# Reshaping a nanobody for a cysteine methyltransferase

The starting design is a 117-residue nanobody, a single antibody domain with three binding loops called CDR1, CDR2 and CDR3. Its target is a cysteine methyltransferase from Actinomycetes, and modeling finds no convincing way for it to sit there. All structures and effects on binding here are computed estimates that have not been tested at the bench.

The target sequence: MPGATEPMDETEIDEYADAVLSAVEAVPVGRVSSYGAIAAQVGRALGRGGPRQVARVMRAYGAAVPWYRIARADGTLAPEVASRQAELLATEGVPVRNGRVPRSFRL

The starting nanobody: EVQLVESGGGLVQPGRSLTLSCAASGFTFRRYRVGWYRQAPGKQRELVAAIFARVTNYADSVKGRFTISRDNAKNSIYLQMNSLRPEDTALYYCAAEYRRSREPDYWGQGTQVTVSS

Computed backbone of the complex, before any changes:
């Protein structure tokens, strides 16, 4: 049963990773969600996962989705991406004040 | 209309380098896994390299010699091919695959790479 073209091991994204990316894609322009909220949403749908698993998916695949719409639960941005994340959020009208997305923009 | 247009193929001597390019249009480029396949005469088409977000995969036969990259701002995919061998002679296709697809959704027309003395 080998196929005519052999896929590489990493050509398929697993169900959990796909669910996380879909949840991130669903965050509206001009709004910000959190790793915990995404984890809860996916956890309700799939019965597994948590914020650390969401973060792992985002490190690997986040560039494929509007990753910058995901912040920490308190609205702060991860230091390693904070500057770029703030720039991208600004293009959608979301300010970052003192390293934090204001609560009125958070879901 | 979706288009994938390859360029950069040609005839080169063994040990030399080539860069293949693929210009994409008609779909949301960053959401797709993109890659290069090749098919030599009488052989099955094989995956050479793929990239989704920051994750890359390579066929064992090209690891260390070929490098895939993408530029989402230019909707472009590149394959840097170094230390070319006669066995790399093939028609090279650019392809795009949505993330849970098991096969590419879109194919280019191909660009010929011939490595010969």
């Amino acid at each position: 049963m080998p196929g005519a073209t052999e896929p590489m091991d990493e050509t398929e994204i697993d169900e959990y990773a796909d669910a996380v990316l879909s949840a991130v894609e669903a965050v509206p322009v001009g709004r910000v969600s959190s790793y915990g909220a995404i984890a809860a949403q996916v956890g309700r749908a799939l019965g597994r996962g948590g914020p650390r698993q969401v973060a792992r998916v985002m490190r690997a695949y986040g560039a494929a989705v509007p990753w910058y719409r995901i912040a920490r639960a308190d609205g702060t941005l991860a230091p390693e991406v904070a500057s770029r994340q703030a720039e991208l959020l600004a293009t959608e009208g979301v300010p970052v004040r003192n390293g934090r997305v204001p609560r009125s923009f958070r879901l | 209309e979706v288009q994938l247009v390859e360029s950069g193929g040609g005839l080169v001597q063994p040990g030399r380098s080539l860069t293949l390019s693929c210009a994409a249009s008609g779909f949301t480029f960053r959401r797709y896994r993109v890659g290069w396949y090749r098919q030599a005469p009488g052989k099955q088409r094989e995956l050479v390299a793929a990239i989704f977000a920051r994750v890359t995969n390579y066929a064992d036969s090209v690891k260390g010699r070929f490098t895939i990259s993408r530029d989402n701002a230019k909707n472009s995919i590149y394959l840097q091919m170094n230390s070319l061998r006669p066995e790399d002679t093939a028609l090279y296709y650019c392809a795009a695959e949505y993330r849970r697809s098991r096969e590419p959704d879109y194919w280019g027309q191909g660009t010929q790479v011939t490595v010969s003395s």

Residues are numbered sequentially along each chain, without an antibody numbering scheme. Each trial makes one replacement in the baseline, the best design so far.

## 1. Arg31Phe

Would the Arg31Phe variant be a stronger or a weaker candidate for binding the target? Weaker, the prediction says. This CDR1 replacement trades a positive charge for an uncharged aromatic ring. Neither version has a reliable position on the target, so no particular contact can explain the loss.

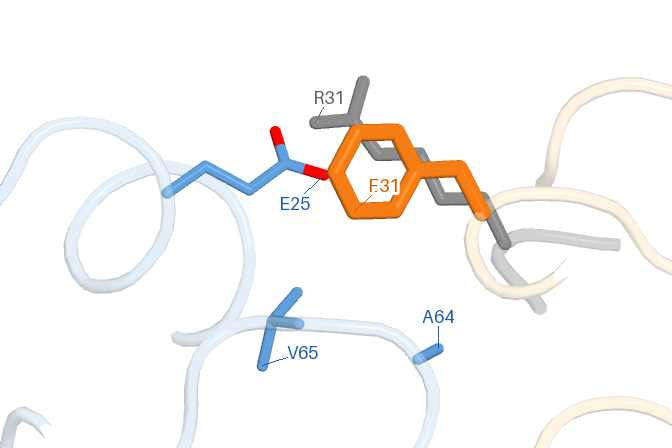
Arg31Phe near target Glu25, Ala64 and Val65, with the old side chain in gray, the new one in orange and target residues in blue. Each close-up shows one of several predicted models, with close polar atoms joined by dashes; a bond that most other predictions lack is treated as absent in the text.

## 2. Arg102Leu

Is Arg102Leu a gain-of-affinity replacement? No, it reduces predicted affinity. Leucine puts a shorter, hydrophobic side chain in CDR3 and leaves the nanobody's placement unresolved. Arg102 stays.

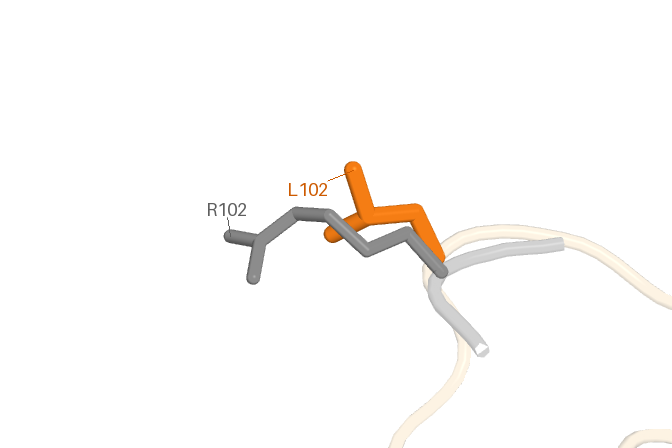
Arg102Leu with the binders overlaid and no target residue close enough to draw.

## 3. Val55Trp

Say we engineer Val55Trp into the binder: gain, loss, or no real change in binding? A predicted loss. A small branched side chain in CDR2 becomes a bulky double ring, but there is still no dependable interface to show why that hurts.

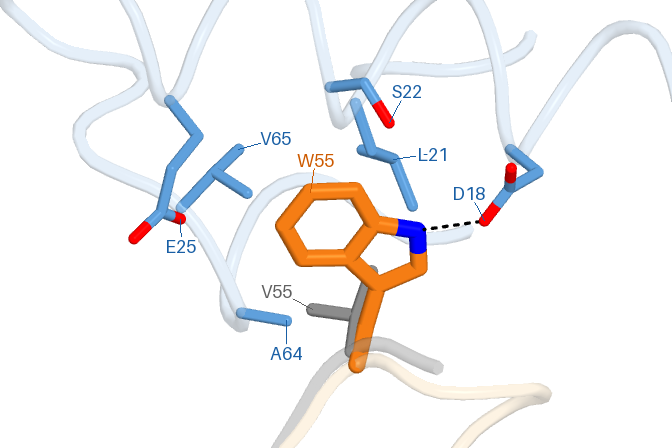
Val55Trp with the binders overlaid, near target Asp18, Leu21, Ser22 and Glu25.

## 4. Arg31Tyr

What is the call on Arg31Tyr: keep, cut, or indifferent? Indifferent, as predicted binding is about flat. Tyrosine differs from the phenylalanine of trial 1 by a hydroxyl group, so polarity may help at this position, though no settled pose supports that inference. The baseline retains Arg31.

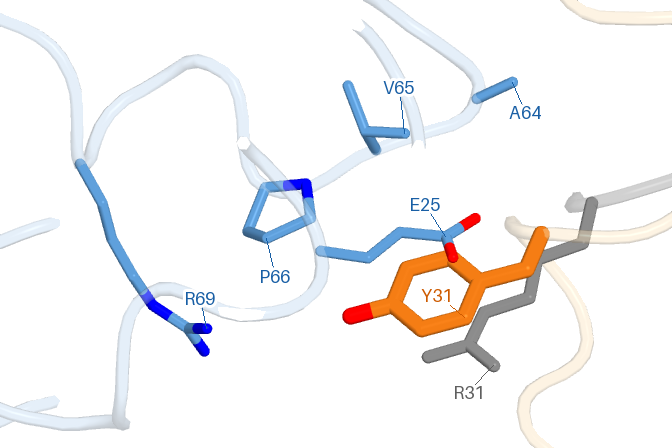
Arg31Tyr near target Glu25, Ala64, Val65, Pro66 and Arg69.

## 5. Ala59Pro

Does Ala59Pro make a stronger or a weaker candidate? Neither, since the two look about equivalent in the prediction. Proline restricts the backbone, here at the far end of CDR2, yet the binding pose remains uncertain. The replacement is not carried forward.

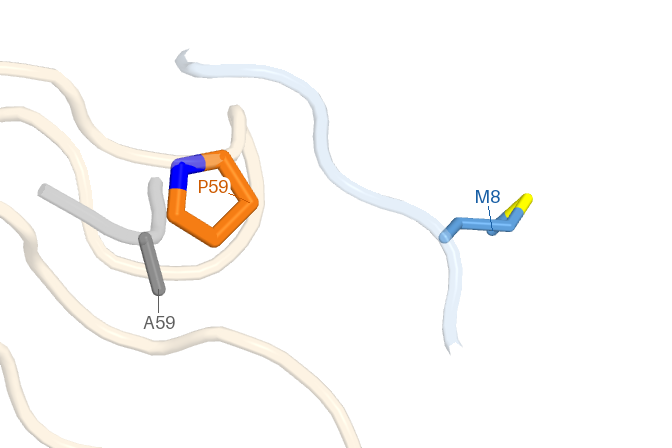
Ala59Pro near target Met8.

## 6. Arg99His

Does Arg99His raise affinity? No, computed affinity falls. Histidine is shorter than arginine and mostly uncharged at neutral pH. Reach or charge may therefore matter at this CDR3 position, but neither design docks clearly enough to tell.

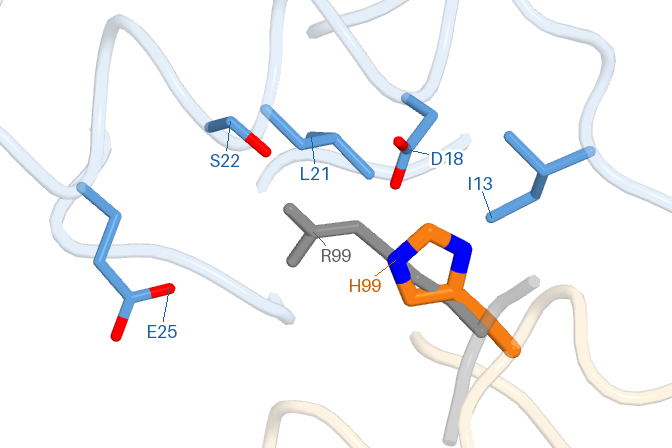
Arg99His near target Ile13, Asp18, Leu21, Ser22 and Glu25.

## 7. Glu97Arg

Suppose we build in Glu97Arg: does binding gain, lose, or hold steady? It is predicted to lose. The replacement turns a negative charge in CDR3 into a positive one. With no trustworthy pose before or after, the cause is unclear, and the baseline is unchanged.

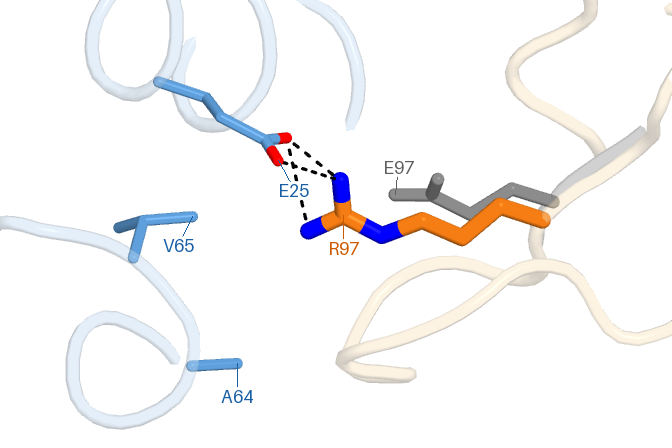
Glu97Arg with the binders overlaid, near target Glu25, Ala64 and Val65.

## 8. Arg33Met

Is Arg33Met one to keep, cut, or shrug at? Cut, because modeled binding worsens. Methionine preserves a long, flexible side chain in CDR1 while giving up arginine's charge and hydrogen-bond donors. Their possible partners cannot be identified from such uncertain structures.

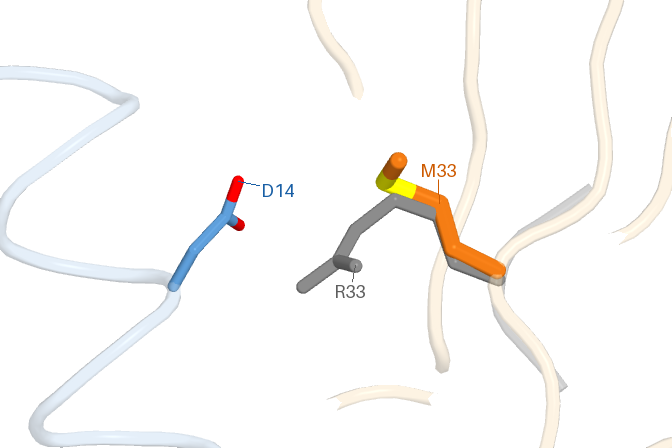
Arg33Met with the binders overlaid, near target Asp14.

## 9. Arg102Gly

Would Arg102Gly bind more strongly or more weakly? More weakly, by the prediction. Glycine removes the side chain and can loosen CDR3. Since leucine also loses here, arginine's charge may be useful, although none of these designs settles on a site.

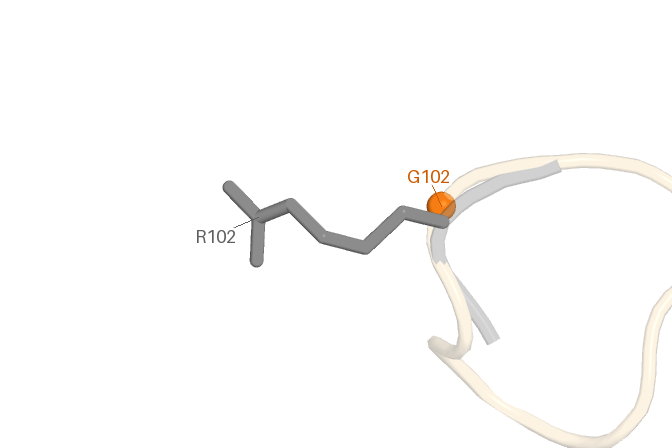
Arg102Gly with the binders overlaid and no target residue within drawing range.

## 10. Ala53Met

Is Ala53Met a replacement that adds affinity? No, expected affinity drops. A methyl group in CDR2 grows into a long hydrophobic side chain. The extra bulk might be hard to accommodate, but the placement is too doubtful to show it.

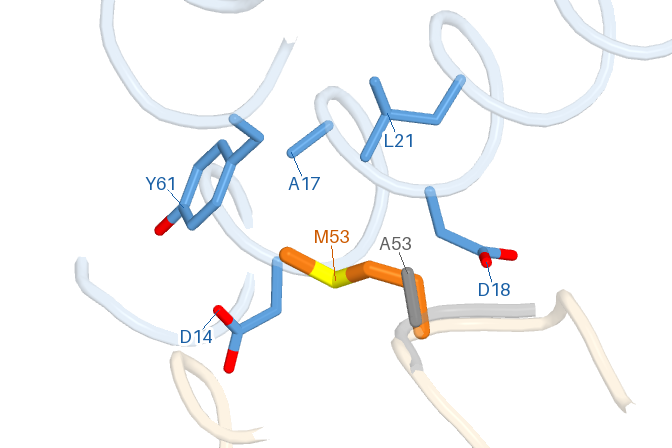
Ala53Met with the binders overlaid, near target Asp14, Ala17, Asp18, Leu21 and Tyr61.

## 11. Val55Lys

Say we introduce Val55Lys: gain, loss, or no real change? A large gain in predicted binding. The nanobody now has a defined pose, with its Lys55 resting against target Glu10, Thr11, Ala60 and Tyr61.

Lysine offers a flexible hydrocarbon stem that can lie along a tyrosine ring, plus a positive tip suited to the neighborhood of a glutamate. That combination plausibly explains why it succeeds where uncharged valine and tryptophan do not. Val55Lys becomes part of the baseline.

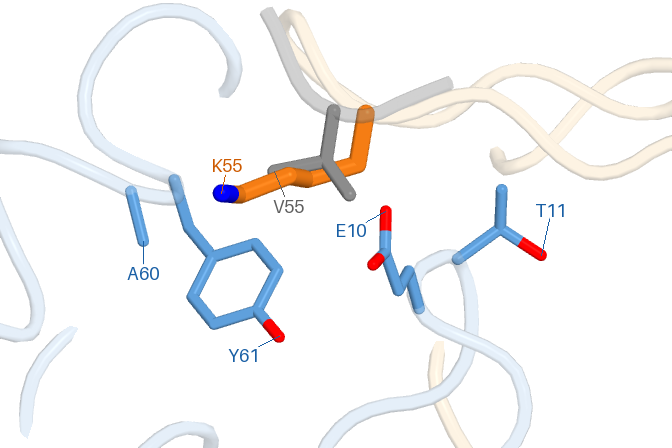
Val55Lys near target Glu10, Thr11, Ala60 and Tyr61.

## 12. Arg30Ile

Keep, cut, or indifferent for Arg30Ile? Cut, as predicted binding worsens. In CDR1, Arg30 lies against target Ala64, whereas isoleucine only grazes Ala63 and Ala64. The binder's neighboring Arg31 also loses its packing against target Glu25. Binder Arg100 picks up contact with target Ile13, apparently too little to compensate.

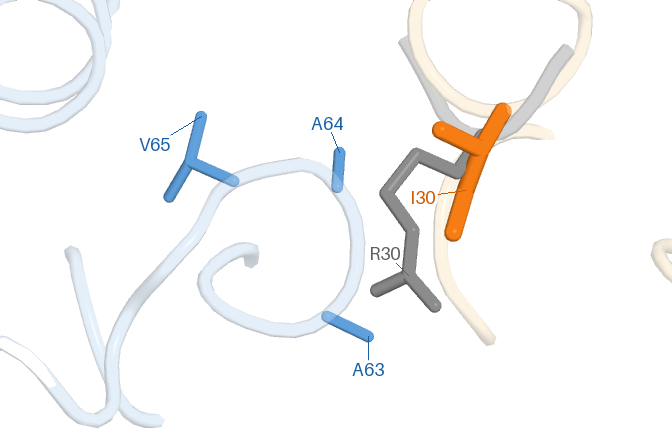
Arg30Ile near target Ala63, Ala64 and Val65.

## 13. Arg31Phe

With Lys55 in place, is Arg31Phe a stronger or a weaker candidate? Far weaker, in the prediction. The baseline's Arg31 rests on target Glu25 and forms a salt bridge with it, a close pairing of opposite charges. Phenylalanine cannot make that pairing, and the variant no longer has a reliable pose.

The lost bridge is a likely cause. Tyrosine's neutral result in trial 4 comes from a design with no established interface to lose.

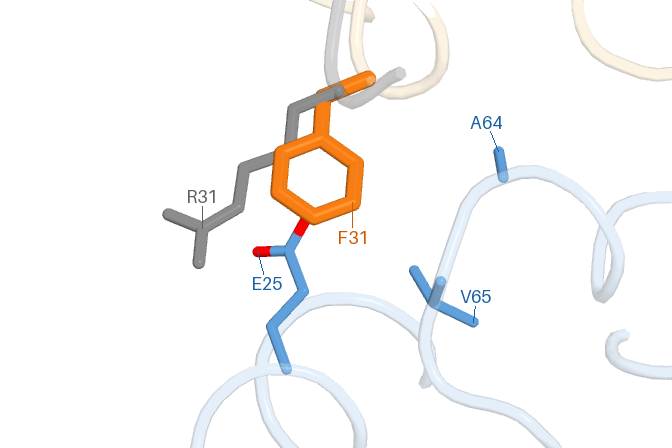
Arg31Phe near target Glu25, Ala64 and Val65.

## 14. Glu97Arg

Is Glu97Arg a gain-of-affinity replacement on the current baseline? Yes, predicted affinity improves greatly. Binder Glu97 has no consistent contact with the target, while Arg97 forms a salt bridge with target Glu12. Elsewhere in the binder, Arg33 gains its own bridge to that glutamate, and Arg100 settles against target Ile13.

The reversal probably replaces repulsion near an acidic stretch with attraction. The same replacement loses in trial 7, which suggests that it pays only once Lys55 helps position the nanobody. The baseline is now Val55Lys/Glu97Arg.

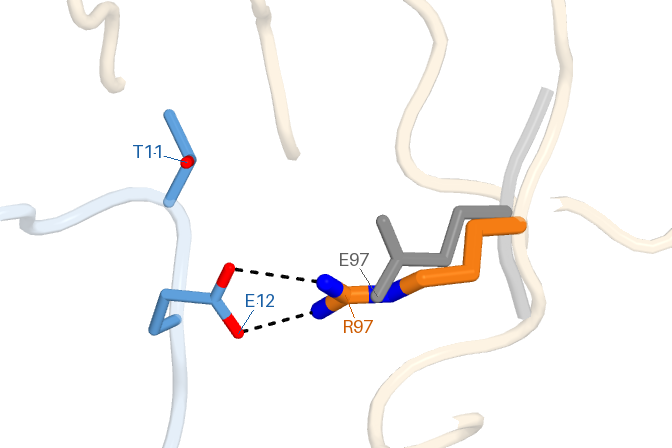
Glu97Arg near target Thr11 and Glu12.

## 15. Arg99Gly

If we put Arg99Gly into the binder, is that a gain, a loss, or no real change? A large predicted loss. Arg99 forms salt bridges with target Asp18 and Glu25, hydrogen-bonds to Ser22, and lies across Ile13 and Leu21. Glycine merely brushes Asp18. The pose shifts, and binder Lys55 loses its packing against target Ala60.

Arginine seems to use both its stem and its charged tip here, consistent with the earlier loss for histidine.

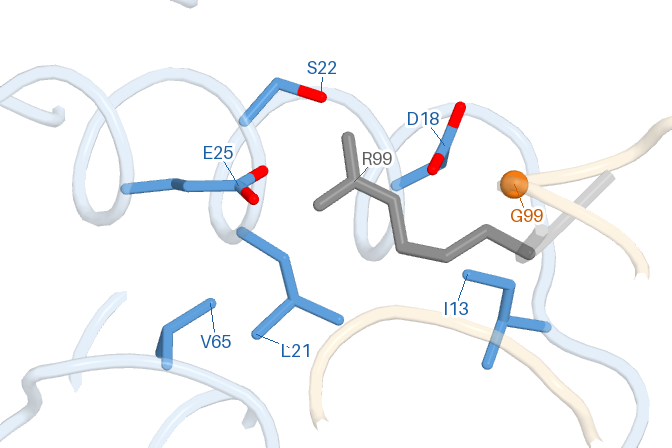
Arg99Gly near target Ile13, Asp18, Leu21, Ser22 and Glu25.

## 16. Ala53Val

What is the verdict on Ala53Val: keep, cut, or indifferent? Cut, since computed binding worsens. Both side chains touch target Tyr61, and the losses appear elsewhere. Binder Arg33 gives up its salt bridge with target Glu12, while binder Phe52 and Lys55 lose their packing against target Leu21 and Ala60, respectively.

Valine's branch may nudge CDR2 out of its close fit. Methionine's earlier loss also fits a preference for something small.

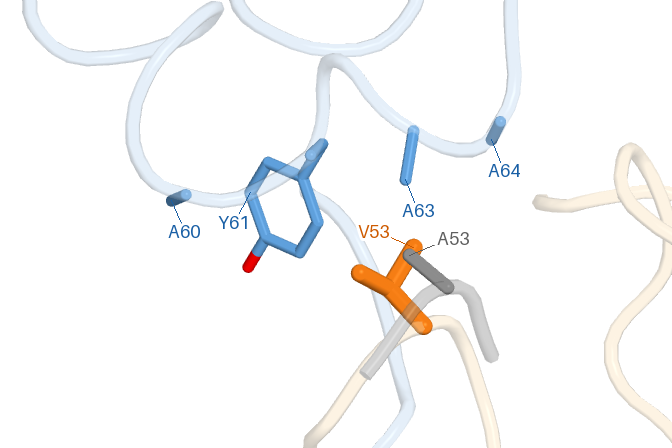
Ala53Val near target Ala60, Tyr61, Ala63 and Ala64.

## 17. Phe52Ala

Would the Phe52Ala variant be a stronger or a weaker binder? Much weaker, according to the prediction. From CDR2, Phe52 nestles among target Thr11, Ile13, Leu21, Tyr61 and Ala64. With alanine, the nanobody cannot be placed with any certainty. The ring probably anchors it on this largely hydrophobic patch, which a methyl group is too small to cover.

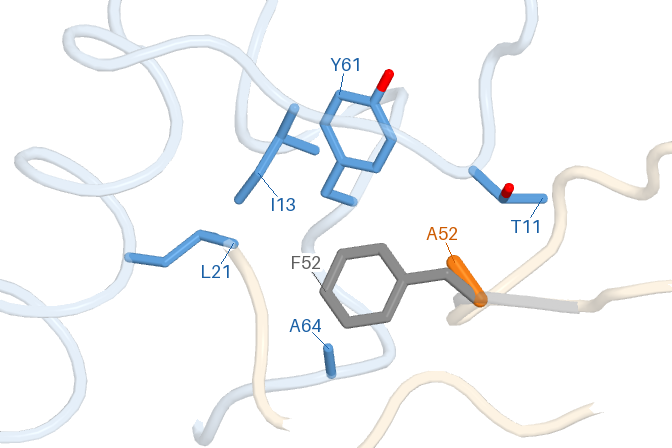
Phe52Ala with the binders overlaid, near target Thr11, Ile13, Leu21, Tyr61 and Ala64.

## 18. Arg54Trp

Does Arg54Trp bring a gain in affinity? No, it lowers predicted affinity. Arg54 in CDR2 only skims target Ala63, while tryptophan presses against target Arg59, Ala60 and Ala63. The added contact does not explain the decline. One possibility is that losing a positive charge weakens the general attraction to an acidic site. Arg54 stays.

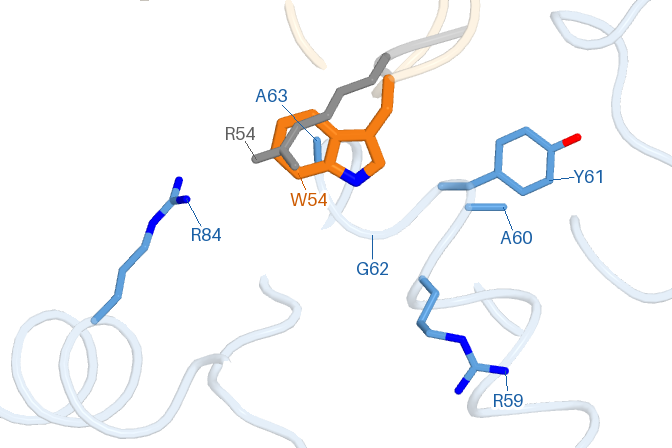
Arg54Trp near target Arg59, Ala60, Tyr61, Gly62, Ala63 and Arg84.

## What this target wants from a binder

The best design is Val55Lys/Glu97Arg, which has a confidently modeled interface and is predicted to bind far better than the start.

Its sequence: EVQLVESGGGLVQPGRSLTLSCAASGFTFRRYRVGWYRQAPGKQRELVAAIFARKTNYADSVKGRFTISRDNAKNSIYLQMNSLRPEDTALYYCAARYRRSREPDYWGQGTQVTVSS

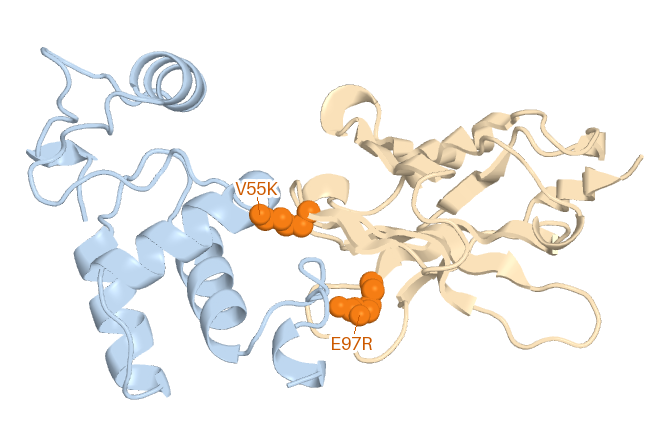
The final complex, with the target in pale blue, the binder in pale orange and the Val55Lys/Glu97Arg side chains as orange spheres.

The predictions favor a binder with positive side chains arranged around an aromatic anchor. On the target, the site combines an acidic loop from Asp9 to Asp14, the following helix bearing Asp18 and Glu25, and a hydrophobic patch formed by Ile13, Leu21, Tyr61 and Ala64.

In the binder's CDR2, that calls for the ring of Phe52 on the patch, a small residue at 53, and a long positive side chain at 55, where the final design's lysine forms a salt bridge with target Glu10. In CDR1 and CDR3, it calls for arginines: Arg33 and Arg97 pair with target Glu12, Arg31 with target Glu25, and Arg99 with target Asp18 and Glu25. Hydrogen bonds complete the interface, joining binder Asn57 to target Asp9, binder Tyr98 to target Glu25, and binder Arg30 and Arg100 to the target backbone at Ala63 and Ile13, respectively.

The predictions argue against shrinking the binder's Phe52 or Arg99, enlarging its Ala53, or trading its loop arginines for hydrophobic residues, even when the trade adds contact. They also favor judging each charge in context, since Arg97 helps here only with Lys55 already in place.